# Mutating a minibinder against a single-stranded DNA-binding protein

The target is the single-stranded DNA-binding protein of Methanobrevibacter sp.

Target sequence: MGNINNIVLEGNLTAAAILSRWTDGTPYCRFTIANNESYKNQDGQWQDITSFIDCQVKGAYAEAMAKHLLKGRHVTVTGRIKQNRWTDDQQQKHSAIYIKVNEISLAPGSFTPKTETPDAGPVTGPEPTENFDDLDAGIPF

Starting binder sequence: SEEEESVMVRQYRKIFRPMAERNGLDFSPEQLRRMGRAFSDAVMESDDDDDAQELYRETFAEYAREYKAEQQS

Structure prediction before any mutation:
């Protein structure tokens, strides 16, 4: 059976969303959000990390939302992670991810999920990539 | 500009550039951006992991044909 795939992400648009149409006429909207996280380093100083995550929403909802998805707009999205993989002509493997958006909230700090009934604990979205390279197996000391 | 470019599009055009060079195709930065965007759009439309391999090849082939046609006119 399938595993849970549900993500909630907050951030600001890096540029105005681009409204386009698929070959069958279905509208879709693309945008990238900048998600900022702050943490306290080992010296007790606050640091920021910004992640840029591509998003896509489709259908009449995308067409209705496009006019609101302007550069710098603060949003919260819900949806699921999609991954695409391919191999180039040099036999190098590549992958890319994006969020297939189900719902967009435009109000700061407000959010109303409309995804299927997810039952996962926190952080059930895509695995954090930074630590699953399994550096522990190669323990550098 | 790269700052406003989607992460996927930037990744894709960086993969297409050396492939074009190996095939003797001197695409402009704008052509590479369009290729990256076309591949990205096609991948998002298909919503299928297995289609990305074929879409990659089809996108490159389409732009290579256009380039060669322009050089022969």
């Amino acid at each position: 059976m399938g595993n849970i795939n549900n993500i909630v992400l907050e951030g600001n648009l890096t540029a105005a969303a681009i409204l386009s149409r698929w070959t069958d006429g279905t509208p879709y909207c693309r945008f990238t959000i900048a998600n900022n996280e702050s943490y306290k380093n080992q010296d007790g100083q606050w640091q920021d990390i910004t992640s840029f995550i591509d998003c896509q929403v489709k259908g009449a909802y995308a067409e209705a939302m496009a006019k609101h998805l302007l550069k710098g707009r603060h949003v919260t999205v819900t949806g699921r992670i999609k991954q695409n993989r391919w191999t180039d002509d040099q036999q190098q493997k590549h992958s890319a991810i994006y969020i297939k958006v189900n719902e967009i909230s435009l109000a700061p700090g407000s959010f109303t999920p409309k995804t299927e009934t997810p039952d996962a604990g926190p952080v059930t979205g895509p695995e954090p990539t930074e630590n699953f390279d399994d550096l522990d197996a190669g323990i550098p000391f | 500009s790269e700052e406003e470019e989607s992460v996927m599009v930037r990744q894709y055009r960086k993969i297409f550039r050396p492939m074009a060079e190996r095939n003797g195709l001197d695409f402009s930065p704008e052509q590479l951006r369009r290729m990256g965007r076309a591949f990205s759009d096609a991948v998002m439309e298909s919503d299928d992991d297995d289609d990305a391999q074929e879409l990659y090849r089809e996108t490159f082939a389409e732009y290579a044909r256009e380039y060669k046609a322009e050089q022969q006119s």

All structures here are predicted, and every verdict on binding is computed from them rather than measured.

## Helices 1 and 2 and their flanking loops

What happens with the binder mutations Glu4→Ile, Tyr12→Asp and Asp41→Pro? Glu4 pairs with the target's Lys71, Tyr12 rests against its Trp86 and Ala96, and Asp41 bonds to its Tyr28 and Arg30. The calculation strongly disfavors this design and cannot place it reliably. Two salt bridges and an aromatic contact are at stake, and proline may distort helix 2.

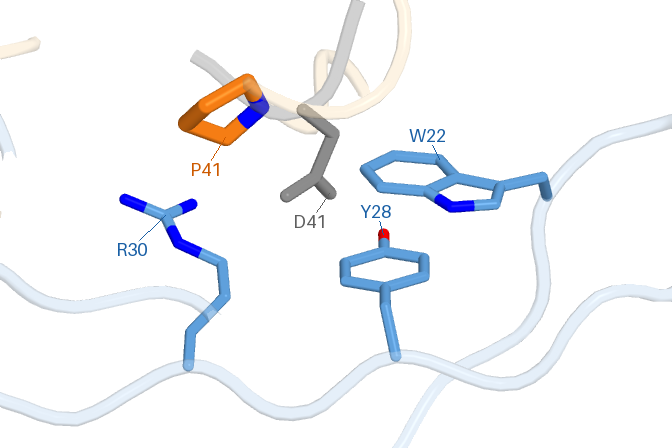
Asp41→Pro overlaid on the parent pose near Trp22, Tyr28 and Arg30, with the old side chain gray, the new one orange and target residues blue. These views use one predicted model apiece and draw its polar contacts as dashes; a bond that most other predictions lack is treated as absent in the text.

How do Ile15→Thr, Arg22→Met and Glu45→Gln fare? On the target, Ile15 touches Trp86 and His94, Arg22 pairs with Asp89, and Glu45 meets Trp22 and Thr23. The design is computed to be highly unfavorable, with an uncertain pose. Losing a hydrophobic contact and a charge pair could explain this.

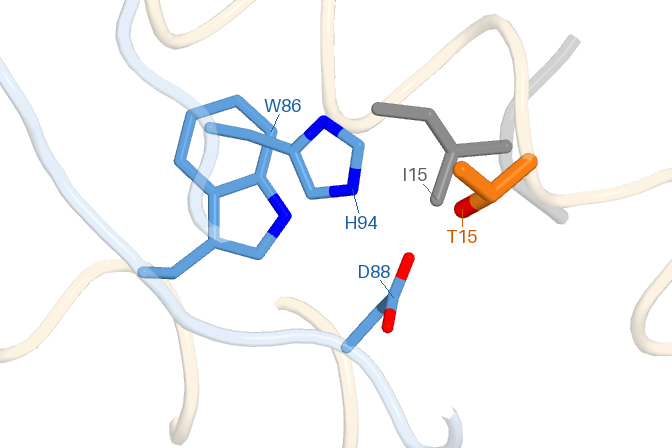
Ile15→Thr overlaid on the parent pose near target Trp86, Asp88 and His94.

What about Arg37→Leu, Met44→Phe and Glu45→Pro? Arg37 touches target Ile18 near the like-charged Arg30, Met44 lies against target Arg30, Gln56 and Tyr98, and Glu45 hydrogen-bonds to target Thr23. The set is heavily disfavored, and no dependable complex emerges. A rigid ring and a helix-straining proline may outweigh any relief of charge repulsion.

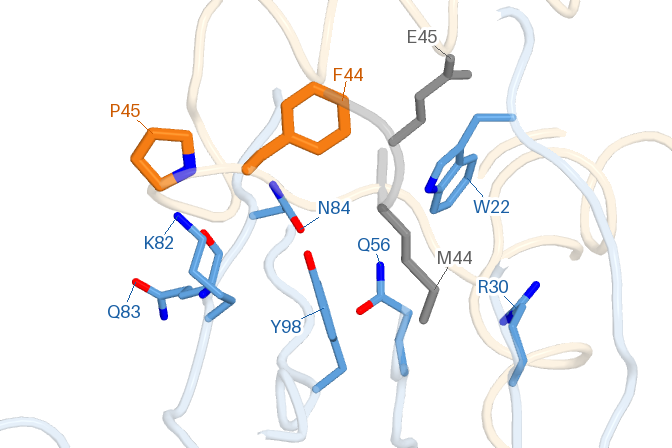
Met44→Phe and Glu45→Pro overlaid on the parent pose near target Trp22, Arg30, Gln56 and Tyr98.

Do Tyr12→Lys, Asp41→Glu and Glu45→Arg suit the target? The original residues contact its Trp86, Tyr28 and Trp22, respectively. The result is computed to be very unfavorable, and the binder's position is unresolved. Lysine may be a poor substitute for the ring beside Trp86.

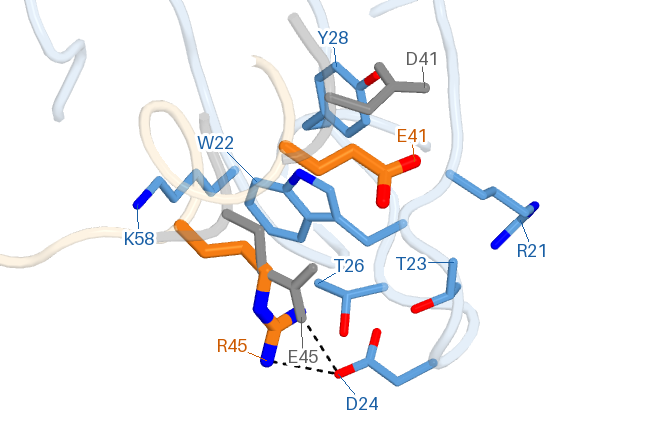
Glu45→Arg and Asp41→Glu with target Trp22, Thr23, Tyr28 and Lys58.

What follows from the conservative mutations Gln11→Asn, Asp41→Glu and Asp47→Glu? Gln11 hydrogen-bonds to the backbone of target Ser95, while the aspartates pair with target Arg30 and Lys100. The calculation strongly disfavors them, offering no trustworthy pose. Each changes reach by one carbon, suggesting that length matters for at least one of these bonds.

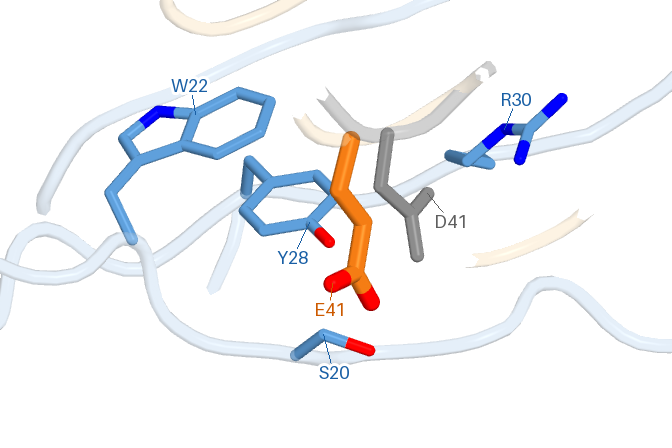
Asp41→Glu overlaid on the parent pose near target Trp22, Tyr28 and Arg30.

And Glu4→Asp, Glu45→Ala and Gln53→Glu? Glu4 reaches the target's Lys71, Glu45 its Trp22 and Thr23, and Gln53 its Trp86 and Thr87. This design is sharply disfavored and its placement is doubtful. Alanine offers Trp22 little surface, and Glu53 may bring negative charge too near target Asp88.

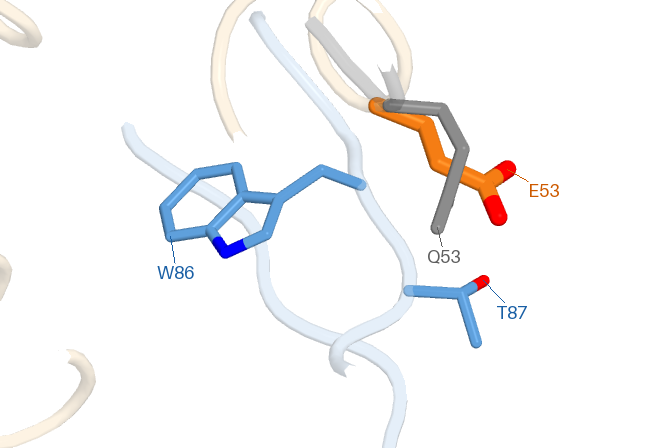
Gln53→Glu with target Trp86 and Thr87.

What do Glu4→His, Val7→Pro and Glu45→Met do? Glu4 forms the salt bridge to target Lys71, Val7 touches target Phe52 and Asp54, and Glu45 sits by target Trp22 and Thr23. The calculation favors this design, which becomes the parent sequence. His4 only grazes Thr14 and Phe52, while Pro7 keeps both of valine's partners, though not its backbone hydrogen bond. Met45 spreads across Trp22, Thr26, Tyr28 and Lys58, and binder Tyr12 gains a hydrogen bond to target Asn84. Flexible, nonpolar methionine plausibly suits the aromatic patch, and proline tolerates the start of a helix, but neither is tested alone.

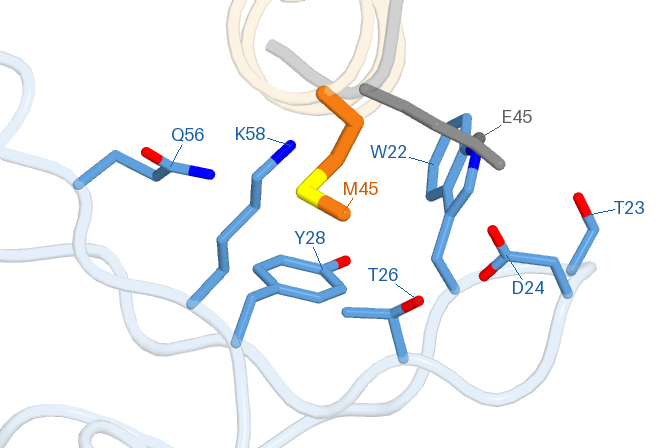
Glu45→Met with target Trp22, Thr26, Tyr28 and Lys58.

## Around the target's Trp86 and Tyr98

How does the new parent sequence respond to Met8→Phe, Ile15→Val and Ala52→Leu? Met8 contacts target Asp54, Ala96 and Tyr98. Ile15 and Ala52 both touch target Trp86, and Ala52 shares a backbone hydrogen bond with target Arg85. The design is computed to be highly unfavorable. Phe8 adds Ile97 and Leu52 adds Asn84, but the Arg85 bond goes, as do some contacts of binder Pro7, Tyr12 and Asp47. The extra bulk may push neighbors out of place.

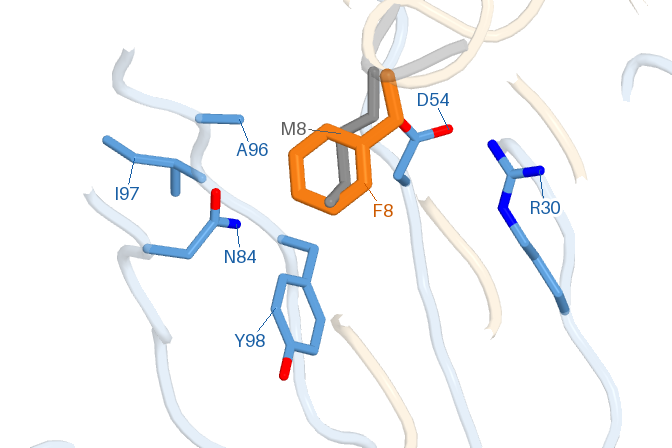
Met8→Phe with target Asp54, Ala96, Ile97 and Tyr98.

What is the effect of Ala42→Ile, Val43→Ile and Asp47→Asn? Ala42 touches the target's Trp22, Val43 touches its Asn84, and Asp47 pairs with its Lys58 and Lys100. The calculation disfavors the design. Both isoleucines keep their partners, but Asn47 holds no lasting contact, probably because it lacks the charge. Binder Ser6 and Ser40 also lose hydrogen bonds to target Arg30.

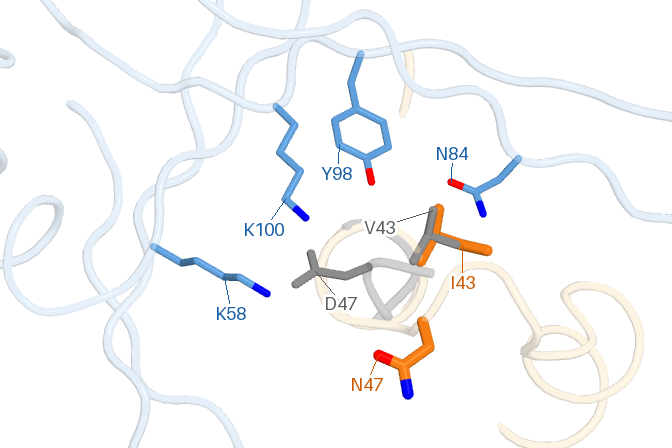
Asp47→Asn and Val43→Ile with target Lys58, Asn84, Tyr98 and Lys100.

Where do Arg22→Asn, Gln53→Tyr and Tyr56→Val lead? Arg22 pairs with target Asp89, Gln53 bonds to the target's Thr87 backbone, and Tyr56 lies against target Trp86 and Asp88. The combination is strongly disfavored. The binder shifts, with Tyr53 taking over Trp86 and Asp88, Val56 disengaging and Asn22 merely brushing Gln90. The relocated ring apparently cannot make up for the lost contacts.

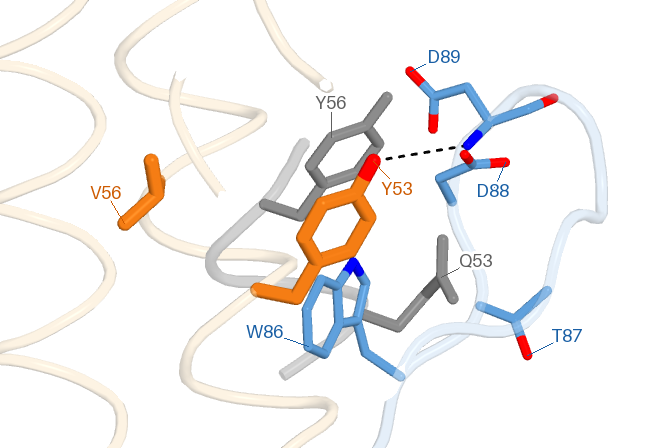
Gln53→Tyr and Tyr56→Val near target Trp86, Thr87, Asp88 and Asp89, with the parent binder overlaid on the new pose.

What comes of Glu3→Ala, His4→Asn and Arg22→Glu? Glu3 has no stable partner, His4 skims target Thr14 and Phe52, and Arg22 contacts target Asp89 and Gln90. These mutations are computed to be very unfavorable. Ala3 and Asn4 contribute little contact, while Glu22 hydrogen-bonds to Gln90 but forfeits the salt bridge. Reversing the charge near Asp89 is a likely cost, and binder Asp47 and Asp50 lose salt bridges too.

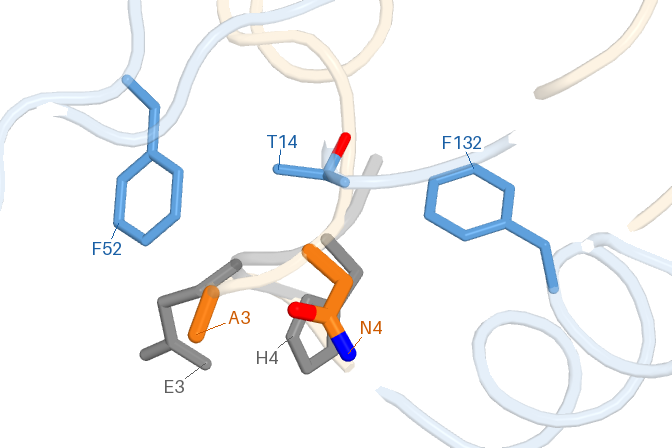
His4→Asn and Glu3→Ala with target Thr14 and Phe52.

How are Ile15→Asp, Ala42→Gly and Met44→Tyr received? Ile15 meets the target's Trp86 and His94, Ala42 its Trp22, and Met44 its Arg30, Gln56 and Tyr98. The calculation heavily disfavors them. Asp15 gains a hydrogen bond to His94 and Tyr44 keeps methionine's partners, but Gly42 scarcely reaches Trp22, and binder Ser6, Gln11 and Ser40 lose hydrogen bonds. Placing a charge against Trp86 may be costly, and glycine may loosen helix 2.

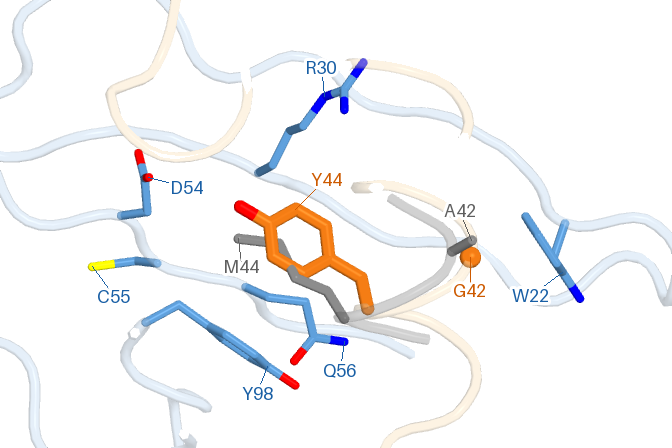
Met44→Tyr and Ala42→Gly with target Trp22, Arg30, Gln56 and Tyr98.

What if the mutations are Pro7→Glu, Met8→Ile and Met45→Phe? Pro7 and Met8 flank target Asp54, and Met45 covers target Trp22 and Tyr28. The design is computed to be highly unfavorable and yields no reliable pose. Glu7 could repel Asp54, and stiffer side chains may fit less well than the methionines.

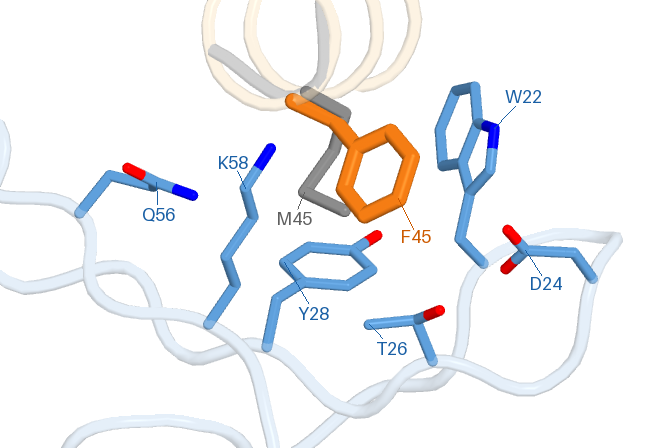
Met45→Phe with target Trp22, Thr26, Tyr28 and Lys58.

## Helix 3 and the N-terminal loop

How do His4→Asn, Ala52→Gly and Tyr56→Phe compare? His4 lightly touches target Thr14 and Phe52, Ala52 contacts target Arg85 and Trp86, and Tyr56 rests against target Trp86 and Asp88. This design is favored by the calculation and carries forward as the parent sequence. Asn4 settles against Thr14, Gly52 makes only glancing contacts, and Phe56 keeps both partners. Glycine may give helix 3 room, but the contacts do not clearly explain the gain, since several hydrogen bonds disappear.

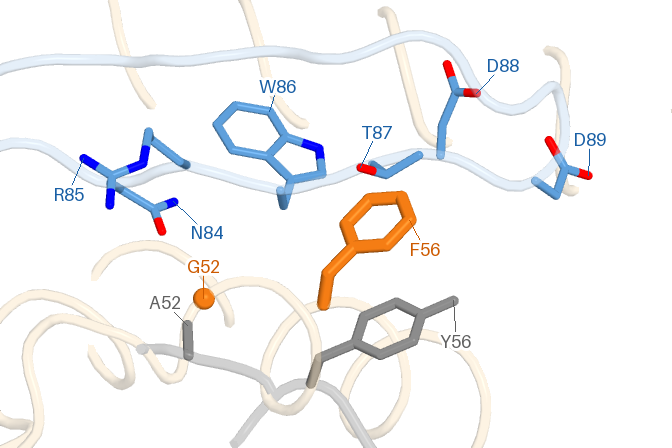
Tyr56→Phe and Ala52→Gly with target Asn84, Arg85, Trp86 and Asp88.

What happens when Ser1→Asp accompanies the reversions Asn4→His and Phe56→Tyr? Ser1 has no steady partner, Asn4 touches target Thr14, and Phe56 touches target Trp86 and Asp88. The result is computed to be unfavorable. Those contacts persist and binder Ser6 regains its bond to target Arg30, so the cause is unclear. Asn4 or Phe56 may be preferable, though Asp1 confounds the comparison.

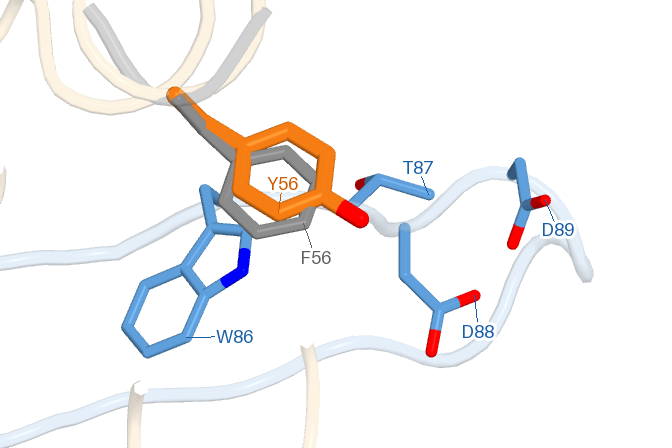
Phe56→Tyr with target Trp86, Thr87, Asp88 and Asp89.

## The contact faces of helices 1 and 2

What about Pro7→Leu, Lys14→Tyr and Ala42→Val? Pro7 sits against target Phe52 and Asp54, Lys14 makes no lasting contact, and Ala42 touches target Trp22. The calculation strongly disfavors this design and leaves its pose in doubt. Larger side chains may crowd positions 7 and 42.

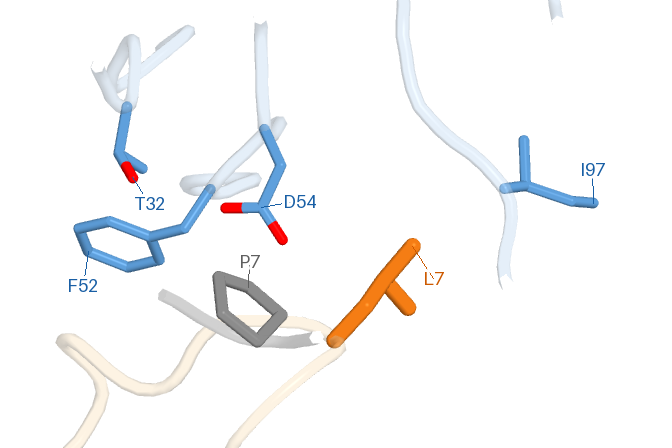
Pro7→Leu with target Thr32, Phe52, Asp54 and Ile97.

How do Gln11→Lys, Asp41→His and Met44→Gln turn out? Gln11 bonds to the target's Ser95 backbone, Asp41 to its Tyr28 and Arg30, and Met44 lies against its Arg30, Gln56 and Tyr98. They are computed to be very unfavorable, with no credible placement. Removing Arg30's acidic partner and making position 44 polar are plausible causes.

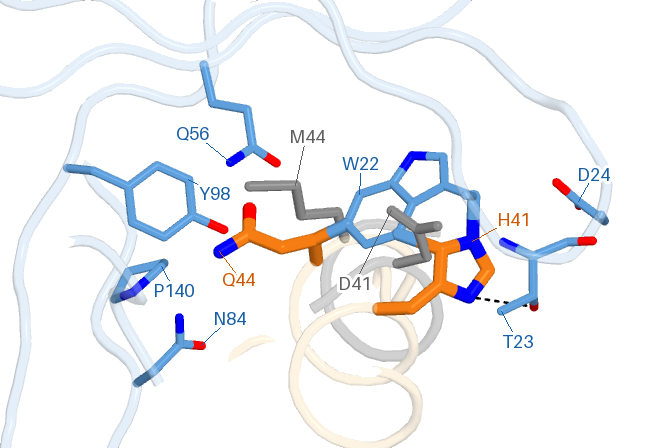
Met44→Gln and Asp41→His with target Trp22, Gln56, Asn84 and Tyr98.

What results from Ser6→Ile, Phe39→Trp and Met45→Gly? Ser6 hydrogen-bonds to target Asp54, Phe39 touches target Trp86, and Met45 spans target Trp22, Thr26, Tyr28 and Lys58. The design is sharply disfavored and cannot be positioned with confidence. Isoleucine lacks serine's hydroxyl, and glycine presumably leaves the aromatic patch bare.

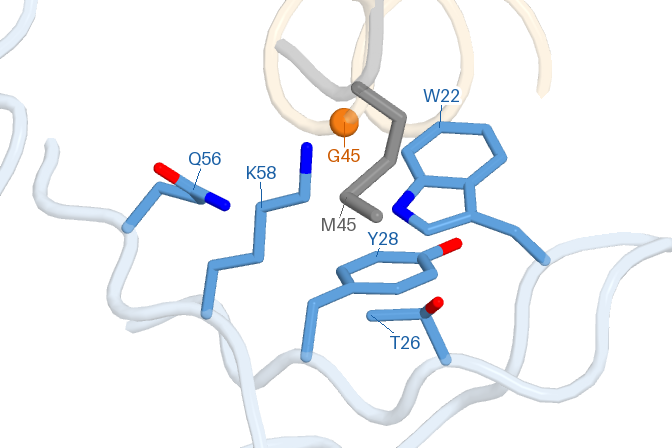
Met45→Gly with target Trp22, Thr26, Tyr28 and Lys58.

What do Ile15→Thr, Met19→Trp and Phe39→Trp bring? Ile15 and Phe39 both contact target Trp86, and Met19 touches target Asp89. The calculation strongly disfavors the set. The tryptophans keep those partners, but Thr15 only skims the target, and binder Phe56 loses Trp86 and Asp88. The altered sizes probably disturb the cluster around Trp86.

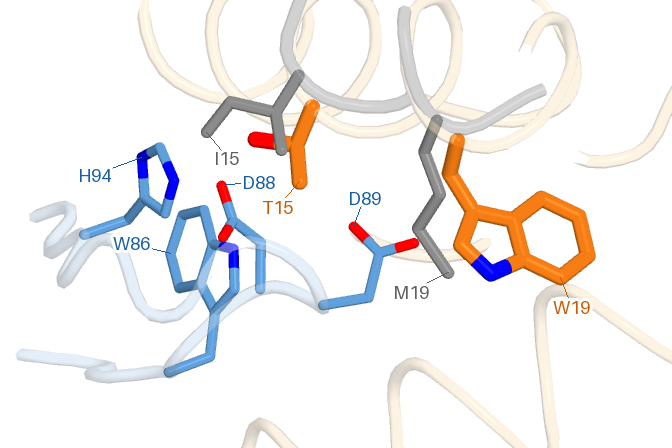
Ile15→Thr and Met19→Trp with target Trp86, Asp88, Asp89 and His94.

## What this target wants from a binder

The best design carries Glu4→Asn, Val7→Pro, Glu45→Met, Ala52→Gly and Tyr56→Phe. It is strongly favored over the start, and its interface is predicted with confidence.

Final binder sequence: SEENESPMVRQYRKIFRPMAERNGLDFSPEQLRRMGRAFSDAVMMSDDDDDGQELFRETFAEYAREYKAEQQS

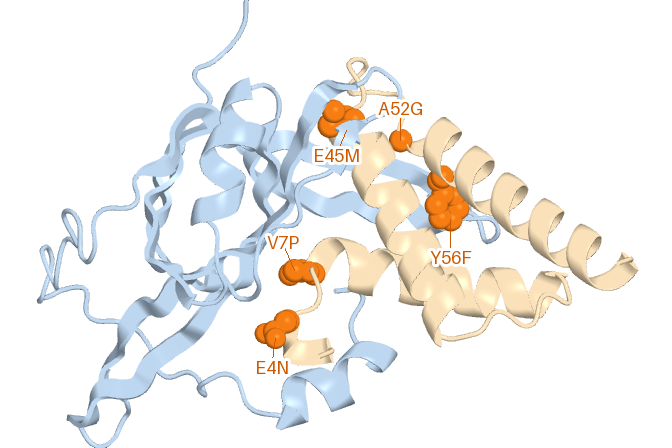
The final complex, with the target pale blue, the binder pale orange and side chains that differ from the start as orange spheres.

The predictions favor close-fitting hydrophobic and aromatic side chains around target Trp86, supplied by binder Tyr12, Ile15, Phe39 and Phe56, with a small residue at 52. They favor flexible methionines at 8 and 44 against target Tyr98, and at 45 against target Trp22 and Tyr28, beside a small Ala42. Compact Pro7 suits target Phe52, while Asn4 rests against target Thr14.

Among polar contacts, the predictions favor keeping binder Asp41 for target Tyr28 and Arg30, Arg22 for target Asp89, and Gln11 and Gln53 for the target backbone at Ser95 and Thr87. They disfavor designs with charges at 12 or 15, rings replacing these methionines, proline in helix 2, or loss of the charge at 22 or 47. Because mutations always come in threes, each single-position preference remains an inference.